# Mutational analysis of a nanobody designed against Filifactor Prp

The target is the ribosomal processing cysteine protease Prp from Filifactor.

Target sequence: MTKISIIDNHVSKKLQISLEGHSGYADAGEDIVCSAISVLSQAIFNGITEVLKYDISYKVQDGYFYFEIPDSMLKQDSRVKALLDTFVLNLKDLEIQYKDYIKLCIEEVH

Starting nanobody, numbered sequentially along the chain: QVQLVESGGGSVQAGGSLRLSCAASGTISNIQVMGWFRQAPGKEREGVAALFPSSGSTYYADSVKGRFTVSLDNAKNTVYLQMNSLKPEDTALYYCAASRFPFGPALSPSAYAYWGQGTQVTVSA

Co-folded model of the target and the binder:
């Protein structure tokens, strides 16, 4: 099960994204669910950091990927919002298709 | 492009130590994982150790735990593999690998996009 958390944190003024756990869909190297999540999350991350040239806070380890987007960046650059909306749209579809292997949680903190 | 160059291989007797180095050059921004792999003649390439620069987390194959240590010098863009208490079974061509996209487990070759040419390690009885 891959747990994906998106927290709109109004206290810290950041959107916080974390992905953790391997999907358990198949063996390593054959797990299309892990591959889909990895490609999608890294395409969005690279879109923000390598294409749009923003420097954002992140952490990566085995079966764990975290990054955060300042609210000011979202407000100032509609391209960042478009990337994140694309991310959420596709994660929702993947959760439906692989419901036993993906859990998406979207929350707000005040 | 990322280029990886390994060094530090050689021949040692069982119980000896070697330190492998892997220097990364080129555009290395957003490298999320670096790893060491090995391939003995007639065998498949297997993961030895991995390090995630952003978290500092390290992972090891069971066969090398307690004997090998992976580390990173960010200032030199160099990853090291300290190999202690070497055994004849450690004889292999050792590869450095890196990726922006860890598509699988950290010790799986499929998680890595960039590969060095390898450095030979030979451990005699």
């Amino acid at each position: 099960m891959t747990k994906i958390s998106i927290i709109d944190n109004h206290v810290s003024k950041k959107l916080q994204i974390s992905l953790e756990g391997h999907s358990g869909y198949a063996d390593a190297g054959e797990d299309i669910v892990c591959s889909a999540i990895s490609v999608l999350s890294q395409a969005i991350f690279n879109g923000i950091t390598e294409v749009l040239k923003y420097d954002i806070s992140y952490k990566v380890q085995d079966g764990y990927f975290y990054f955060e987007i300042p609210d000011s960046m979202l407000k100032q650059d509609s391209r960042v919002k478009a990337l994140l909306d694309t991310f959420v749209l596709n994660l929702k579809d993947l959760e439906i298709q692989y419901k036993d292997y993906i859990k998406l949680c979207i929350e707000e903190v005040h | 492009q990322v280029q990886l160059v390994e060094s530090g291989g050689g021949s040692v007797q069982a119980g000896g130590s070697l330190r492998l180095s892997c220097a990364a050059s080129g555009t290395i921004s957003n490298i999320q994982v670096m790893g060491w792999f090995r391939q003995a003649p007639g065998k498949e390439r297997e993961g030895v150790a991995a390090l995630f620069p952003s978290s500092g987390s390290t992972y090891y194959a069971d066969s090398v735990k307690g004997r090998f240590t992976v580390s990173l010098d960010n200032a030199k863009n160099t990853v090291y593999l300290q190999m202690n208490s070497l055994k004849p079974e450690d004889t292999a061509l050792y590869y450095c690998a890196a990726s922006r996209f860890p598509f699988g487990p950290a010790l799986s070759p499929s998680a890595y996009a960039y590969w060095g040419q390898g450095t030979q390690v030979t451990v005699s009885a």

All structures and effects on binding described here come from computational prediction rather than laboratory measurement.

(1) The binder bearing N30->R in CDR1 is predicted to bind about as well as the starting design. Neither can be placed on the target with confidence, so no contacts are available to compare the short amide with the long, charged arginine. The starting design remains the current lead.

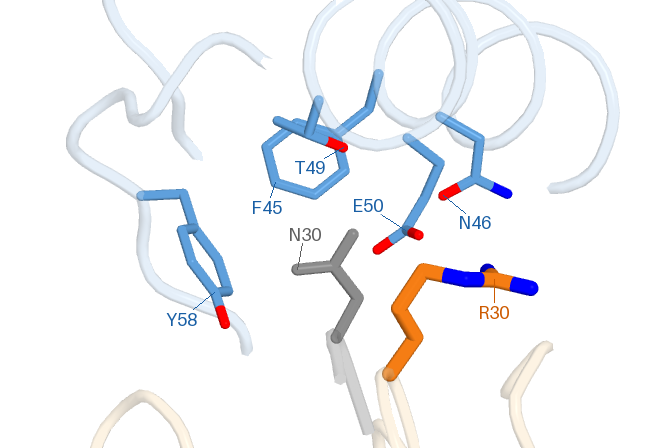
Binder mutation N30->R near target F45, N46, T49, E50 and Y58, with the old side chain gray, the new one orange and target residues blue. Dashes in these pictures mark polar contacts in a single prediction; a bond that most other predictions lack is treated as absent in the text.

(2) Q32->F in CDR1 appears beneficial to predicted binding. The nanobody now adopts a well-defined pose, with its F32 against target F45, Y58 and V60. These residues form a hydrophobic patch between a helix and a strand, which probably suits an aromatic ring better than a polar amide. This variant becomes the current lead.

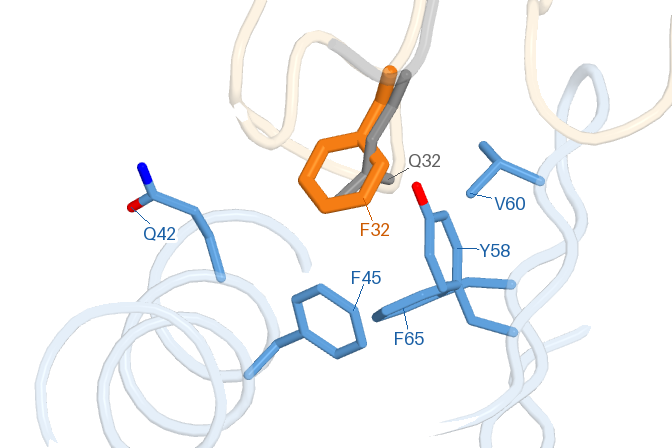
Binder mutation Q32->F with target Q42, F45, Y58, V60 and F65.

(3) With S54->W and Y59->R in CDR2, computed affinity is far lower than that of the current lead. Binder S54 originally lies against target Y58 and hydrogen-bonds to the V60 backbone, while binder Y59 rests on target D62. The variant has no reliable pose. Tryptophan may be too bulky for so close an approach to the strand, although the two mutations are not separated here.

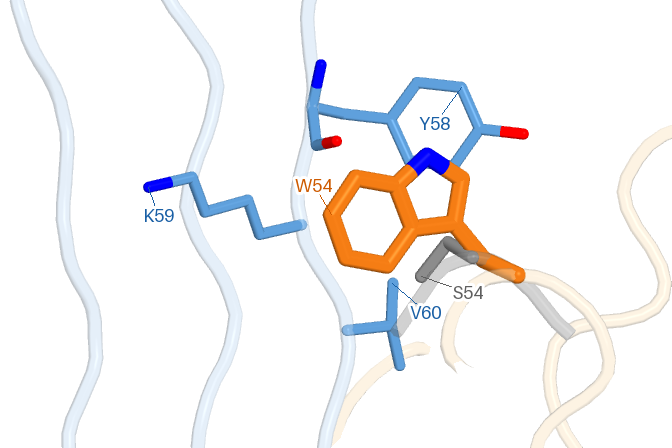
Binder mutation S54->W beside target Y58, K59 and V60.

(4) The S54->D variant is expected to bind far less avidly than the current lead. This mutation alone leaves the nanobody without a settled position on the target. Serine can donate a hydrogen bond whereas aspartate ordinarily cannot, so a plausible cause is loss of the bond to the target V60 backbone, together with the cost of burying a charge.

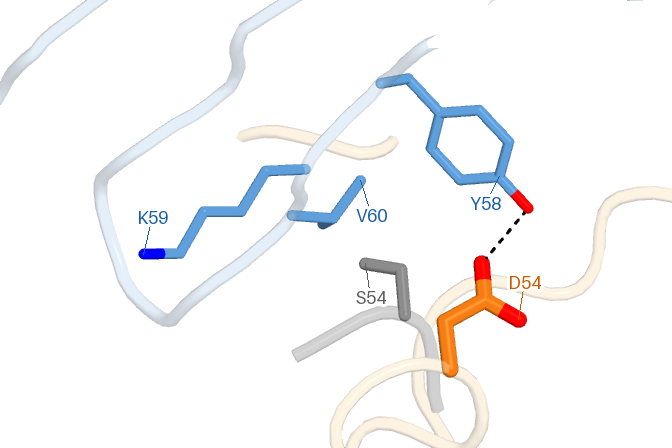
Binder mutation S54->D beside target Y58, K59 and V60.

(5) Carrying P102->F and F103->Q in CDR3, the nanobody is predicted to be a stronger binder than the current lead. Binder P102 contacts target S41, Q42 and F65; its replacement reaches V60 and D62 and bonds to Q42 through its backbone. Binder F103 contacts target T2, L19, I37, S38, G63 and Y64, whereas Q103 lies against S35 and S38 and hydrogen-bonds to S35. Elsewhere, binder F32 gains target Q42 and F65, binder N30 switches a hydrogen bond from target N46 to Y58, and binder S55 loses its packing against target K59 and Q61. Removing proline may let the loop reseat, but neither mutation can be credited alone. Both are carried forward.

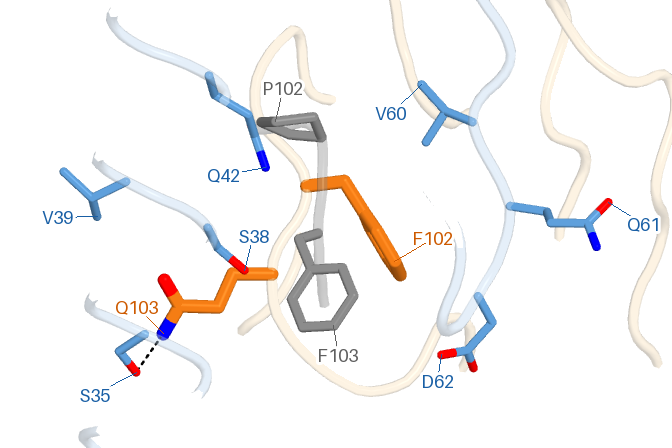
Binder mutations P102->F and F103->Q near target S35, S38, Q42, V60 and D62, with the old binder laid onto the new pose.

(6) For the variant with S55->D in CDR2 and F101->V and P105->H in CDR3, modelled binding strength shrinks sharply. Binder D55 trades serine's hydrogen bond to the target V60 backbone for one to Q61. Binder V101 retains target Q42 but not S38 or V39, and binder H105 touches target H22 as well as A28. Although binder F102 gains contacts, binder N30 loses target F45 and its bond to Y58, and binder S57 loses its bond to target Q61. These losses may outweigh the gains.

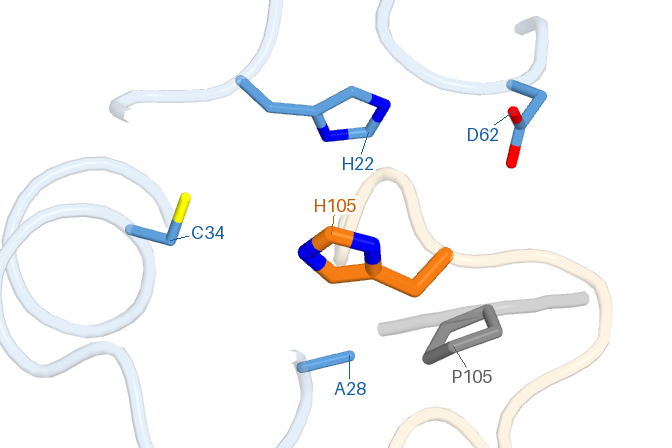
Binder mutation P105->H with target H22, A28, C34 and D62.

(7) The binder bearing F52->L in CDR2 and F101->W in CDR3 is predicted to hold the target far less well than the current lead. Beforehand, binder F52 covers target V60, Q61 and D62, and binder F101 lies along the target helix at S38, V39 and Q42. Afterwards, no dependable complex emerges. Leucine may cover too little surface, or tryptophan may crowd the helix.

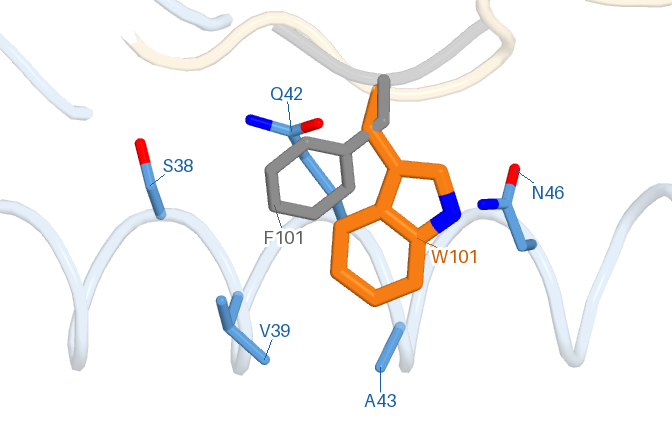
Binder mutation F101->W with target S38, V39, Q42, A43 and N46.

(8) The combination of F32->K, S54->G and F101->I appears highly detrimental to predicted binding, and the pose becomes uncertain. Lysine puts a charge where binder F32 meets target Q42, F45, Y58, V60 and F65. Glycine removes the hydroxyl beside the target strand, and isoleucine replaces the ring on the helix. A charge in the hydrophobic patch is a likely liability, but any of the three may contribute.

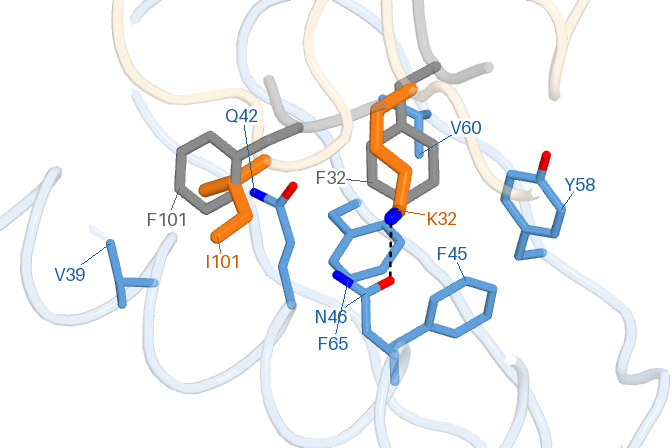
Binder mutations F32->K and F101->I with target V39, Q42, F45, Y58, V60 and F65.

(9) With F32->M and Y59->R, computed affinity is lower than that of the current lead. Binder M32 keeps target F45, V60 and F65 but gives up Q42 and Y58. Binder R59 forms a salt bridge with target D62, replacing tyrosine's packing and its bond to the D62 backbone. Binder S57 and F102 also lose contacts in this stretch of the target. The new ion pair apparently does not compensate for what the two rings provide.

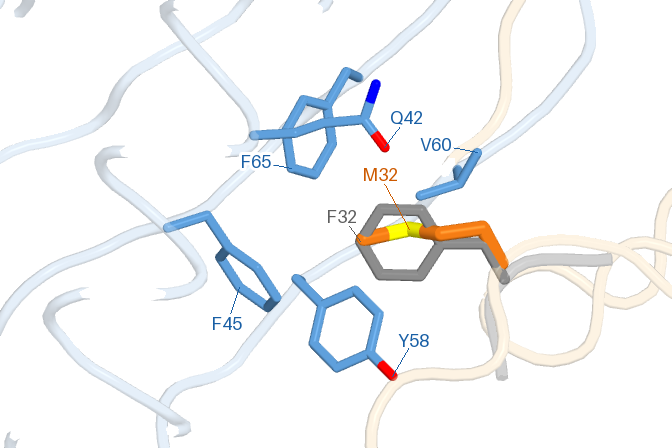
Binder mutation F32->M with target Q42, F45, Y58, V60 and F65.

(10) The variant with S29->Y in CDR1 and F102->H in CDR3 is expected to bind less avidly than the current lead. Binder Y29 leans on target E50 without the hydrogen bond that serine makes, and neighboring binder N30 loses contact with target F45. Binder H102 retains target Q42 and V60 and hydrogen-bonds to D62. Disturbance of CDR1 or a more polar ring at 102 could account for the decline.

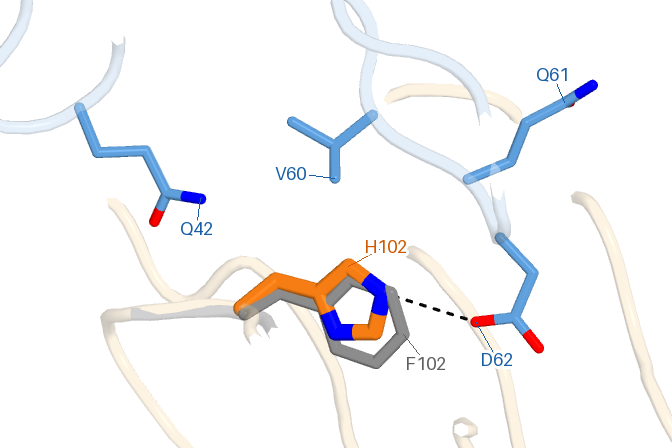
Binder mutation F102->H with target Q42, V60, Q61 and D62.

(11) Carrying F52->Y and Q103->F, the nanobody is predicted to be a weaker binder than the current lead. Binder Y52 covers the same target residues as phenylalanine. Binder F103 stays against target S35 and S38 but loses the hydrogen bond to S35. The rest of CDR3 adjusts: F101 leaves target V39, F102 moves from target V60 and D62 to F65, and the R100 backbone bonds to target Q42. A nonpolar ring may suit the two target serines poorly, though its effect is not isolated.

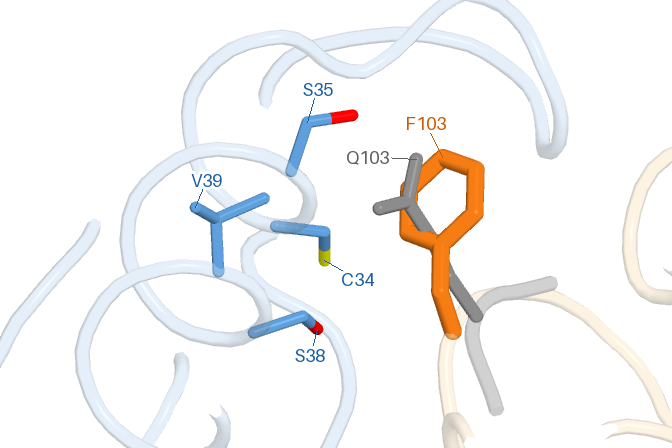
Binder mutation Q103->F with target C34, S35, S38 and V39.

(12) For the variant with N30->S, F32->I and F102->K, modelled binding strength falls steeply, and no clear binding orientation remains. In the current lead, binder N30 hydrogen-bonds to target T49, E50 and Y58, a network that serine is probably too short to reproduce. The other mutations remove two rings that both touch target V60, so the cause may be shared.

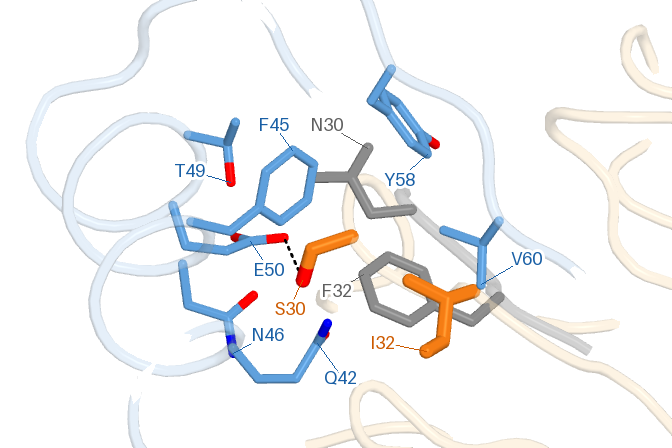
Binder mutations N30->S and F32->I with target F45, T49, E50, Y58 and V60.

(13) The binder bearing F102->S is predicted to bind less well than the current lead. Binder S102 touches only target F65, losing both the packing against V60 and D62 and the backbone hydrogen bond to Q42. As a single mutation, it suggests that a large side chain here fills space at the interface and helps position the CDR3 backbone.

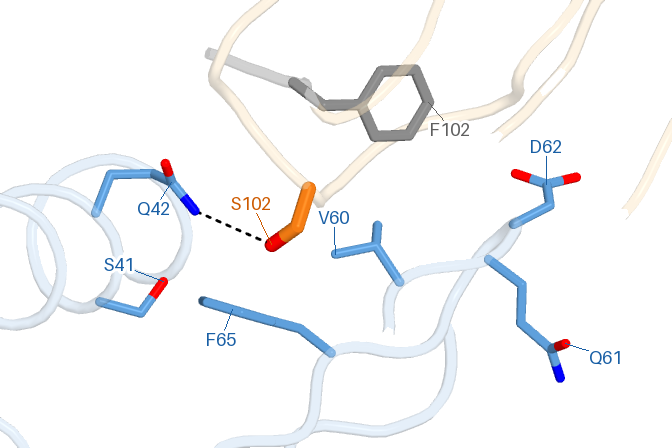
Binder mutation F102->S with target Q42, V60, D62 and F65.

(14) Q103->S together with P105->F appears detrimental to predicted binding. The shorter binder S103 only grazes target S35 and S38 and lacks glutamine's bond to S35. Binder F105 contacts target A28 just as proline does, gaining no partner for its extra bulk, and binder N30 loses its bond to target Y58. Reduced reach at 103 or loss of proline's rigidity may be responsible.

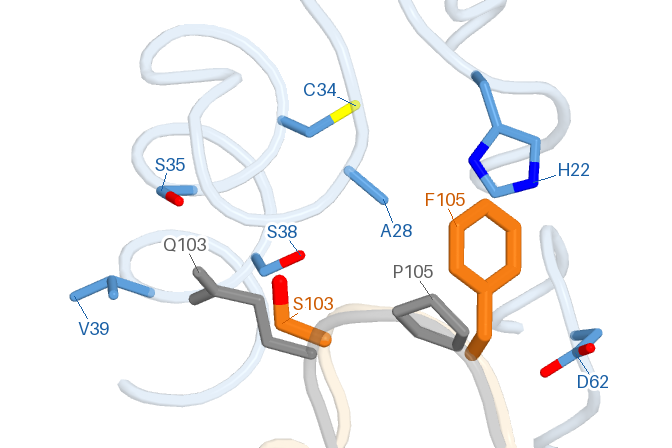
Binder mutations Q103->S and P105->F with target H22, A28, S35 and S38.

(15) With S54->D and S55->T in CDR2 and R100->E in CDR3, computed affinity is far lower than that of the current lead, and the complex cannot be modelled reliably. Both binder serines originally hydrogen-bond to the target V60 backbone, and binder R100 forms a salt bridge with target E50. Glutamate would be expected to repel E50, but S54->D, already damaging alone in variant 4, could explain the result by itself.

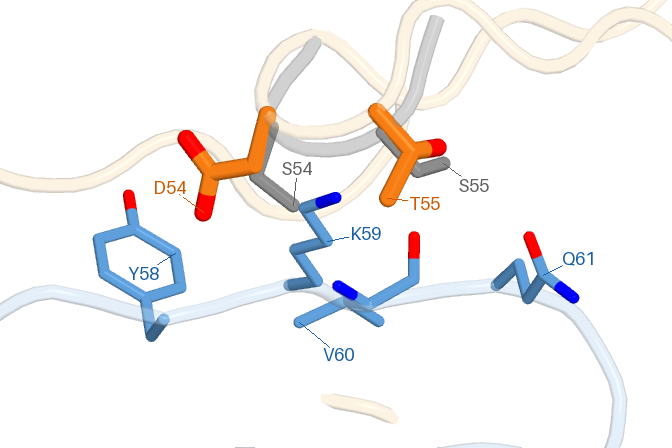
Binder mutations S54->D and S55->T near target Y58, K59, V60 and Q61, with the variant laid onto the earlier design's pose.

(16) The variant with F52->Y and S57->A in CDR2 and F101->M in CDR3 is expected to bind more avidly than the current lead. Binder Y52 keeps target V60, Q61 and D62, binder A57 replaces a hydrogen bond to target Q61 with packing, and binder M101 touches only target Q42. The backbones of binder R100 and F102 gain hydrogen bonds to target Q42 and S38, respectively, while F102 leaves target V60 and D62 and picks up G63. Flexible methionine may help CDR3 settle against the helix, but similar shifts occur in variants 6 and 11, so contacts do not fully explain the gain. All three mutations are retained.

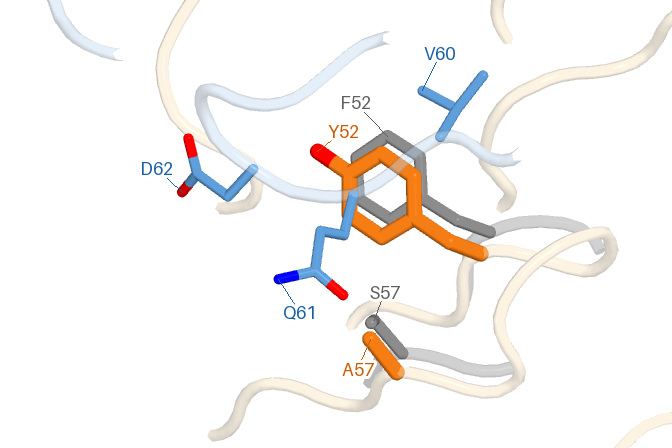
Binder mutations F52->Y and S57->A with target V60, Q61 and D62.

Variant 16 is the best design overall, carrying Q32->F, F52->Y, S57->A, F101->M, P102->F and F103->Q. Its interface is modelled with confidence, and its predicted binding is far better than that of the starting nanobody.

Final sequence: QVQLVESGGGSVQAGGSLRLSCAASGTISNIFVMGWFRQAPGKEREGVAALYPSSGATYYADSVKGRFTVSLDNAKNTVYLQMNSLKPEDTALYYCAASRMFQGPALSPSAYAYWGQGTQVTVSA

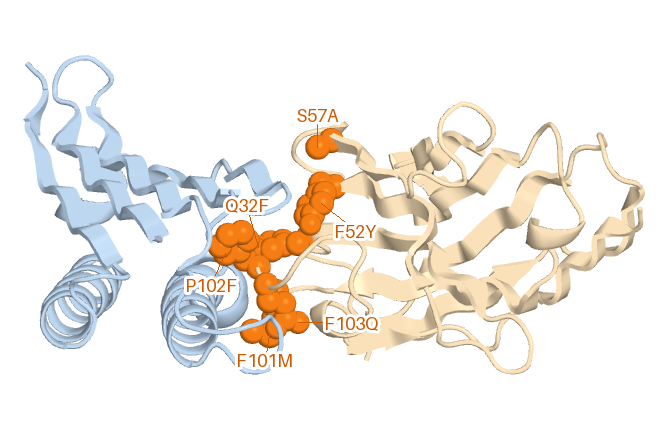
The final complex, with the target pale blue, the binder pale orange and side chains that differ from the start as orange spheres.

The predictions favor a binder that spans the target helix from S38 to E50 and the strand and turn from Y58 to F65. The clearest preferences are for phenylalanine at binder position 32, in the hydrophobic patch around target F45; for phenylalanine over serine at binder 102; and for a small, neutral serine at binder 54, beside the target V60 backbone.

Other preferences rest on contacts and combined mutations. Binder S29, N30 and R100 supply polar and positively charged partners for target E50, while binder Y52, S55, A57 and Y59 cover target V60 to D62 with two rings and two small side chains. Methionine at binder 101, glutamine at 103 and proline at 105 accompany the best result, although Q103 has no clear contact in the final model.

The predictions argue against aspartate at binder 54 and, less directly, against bulk there, charge at 32 or 102, and an acidic residue at 100. New salt bridges or hydrogen bonds do not appear to pay when they come with the loss of aromatic packing at 32, 59 or 102.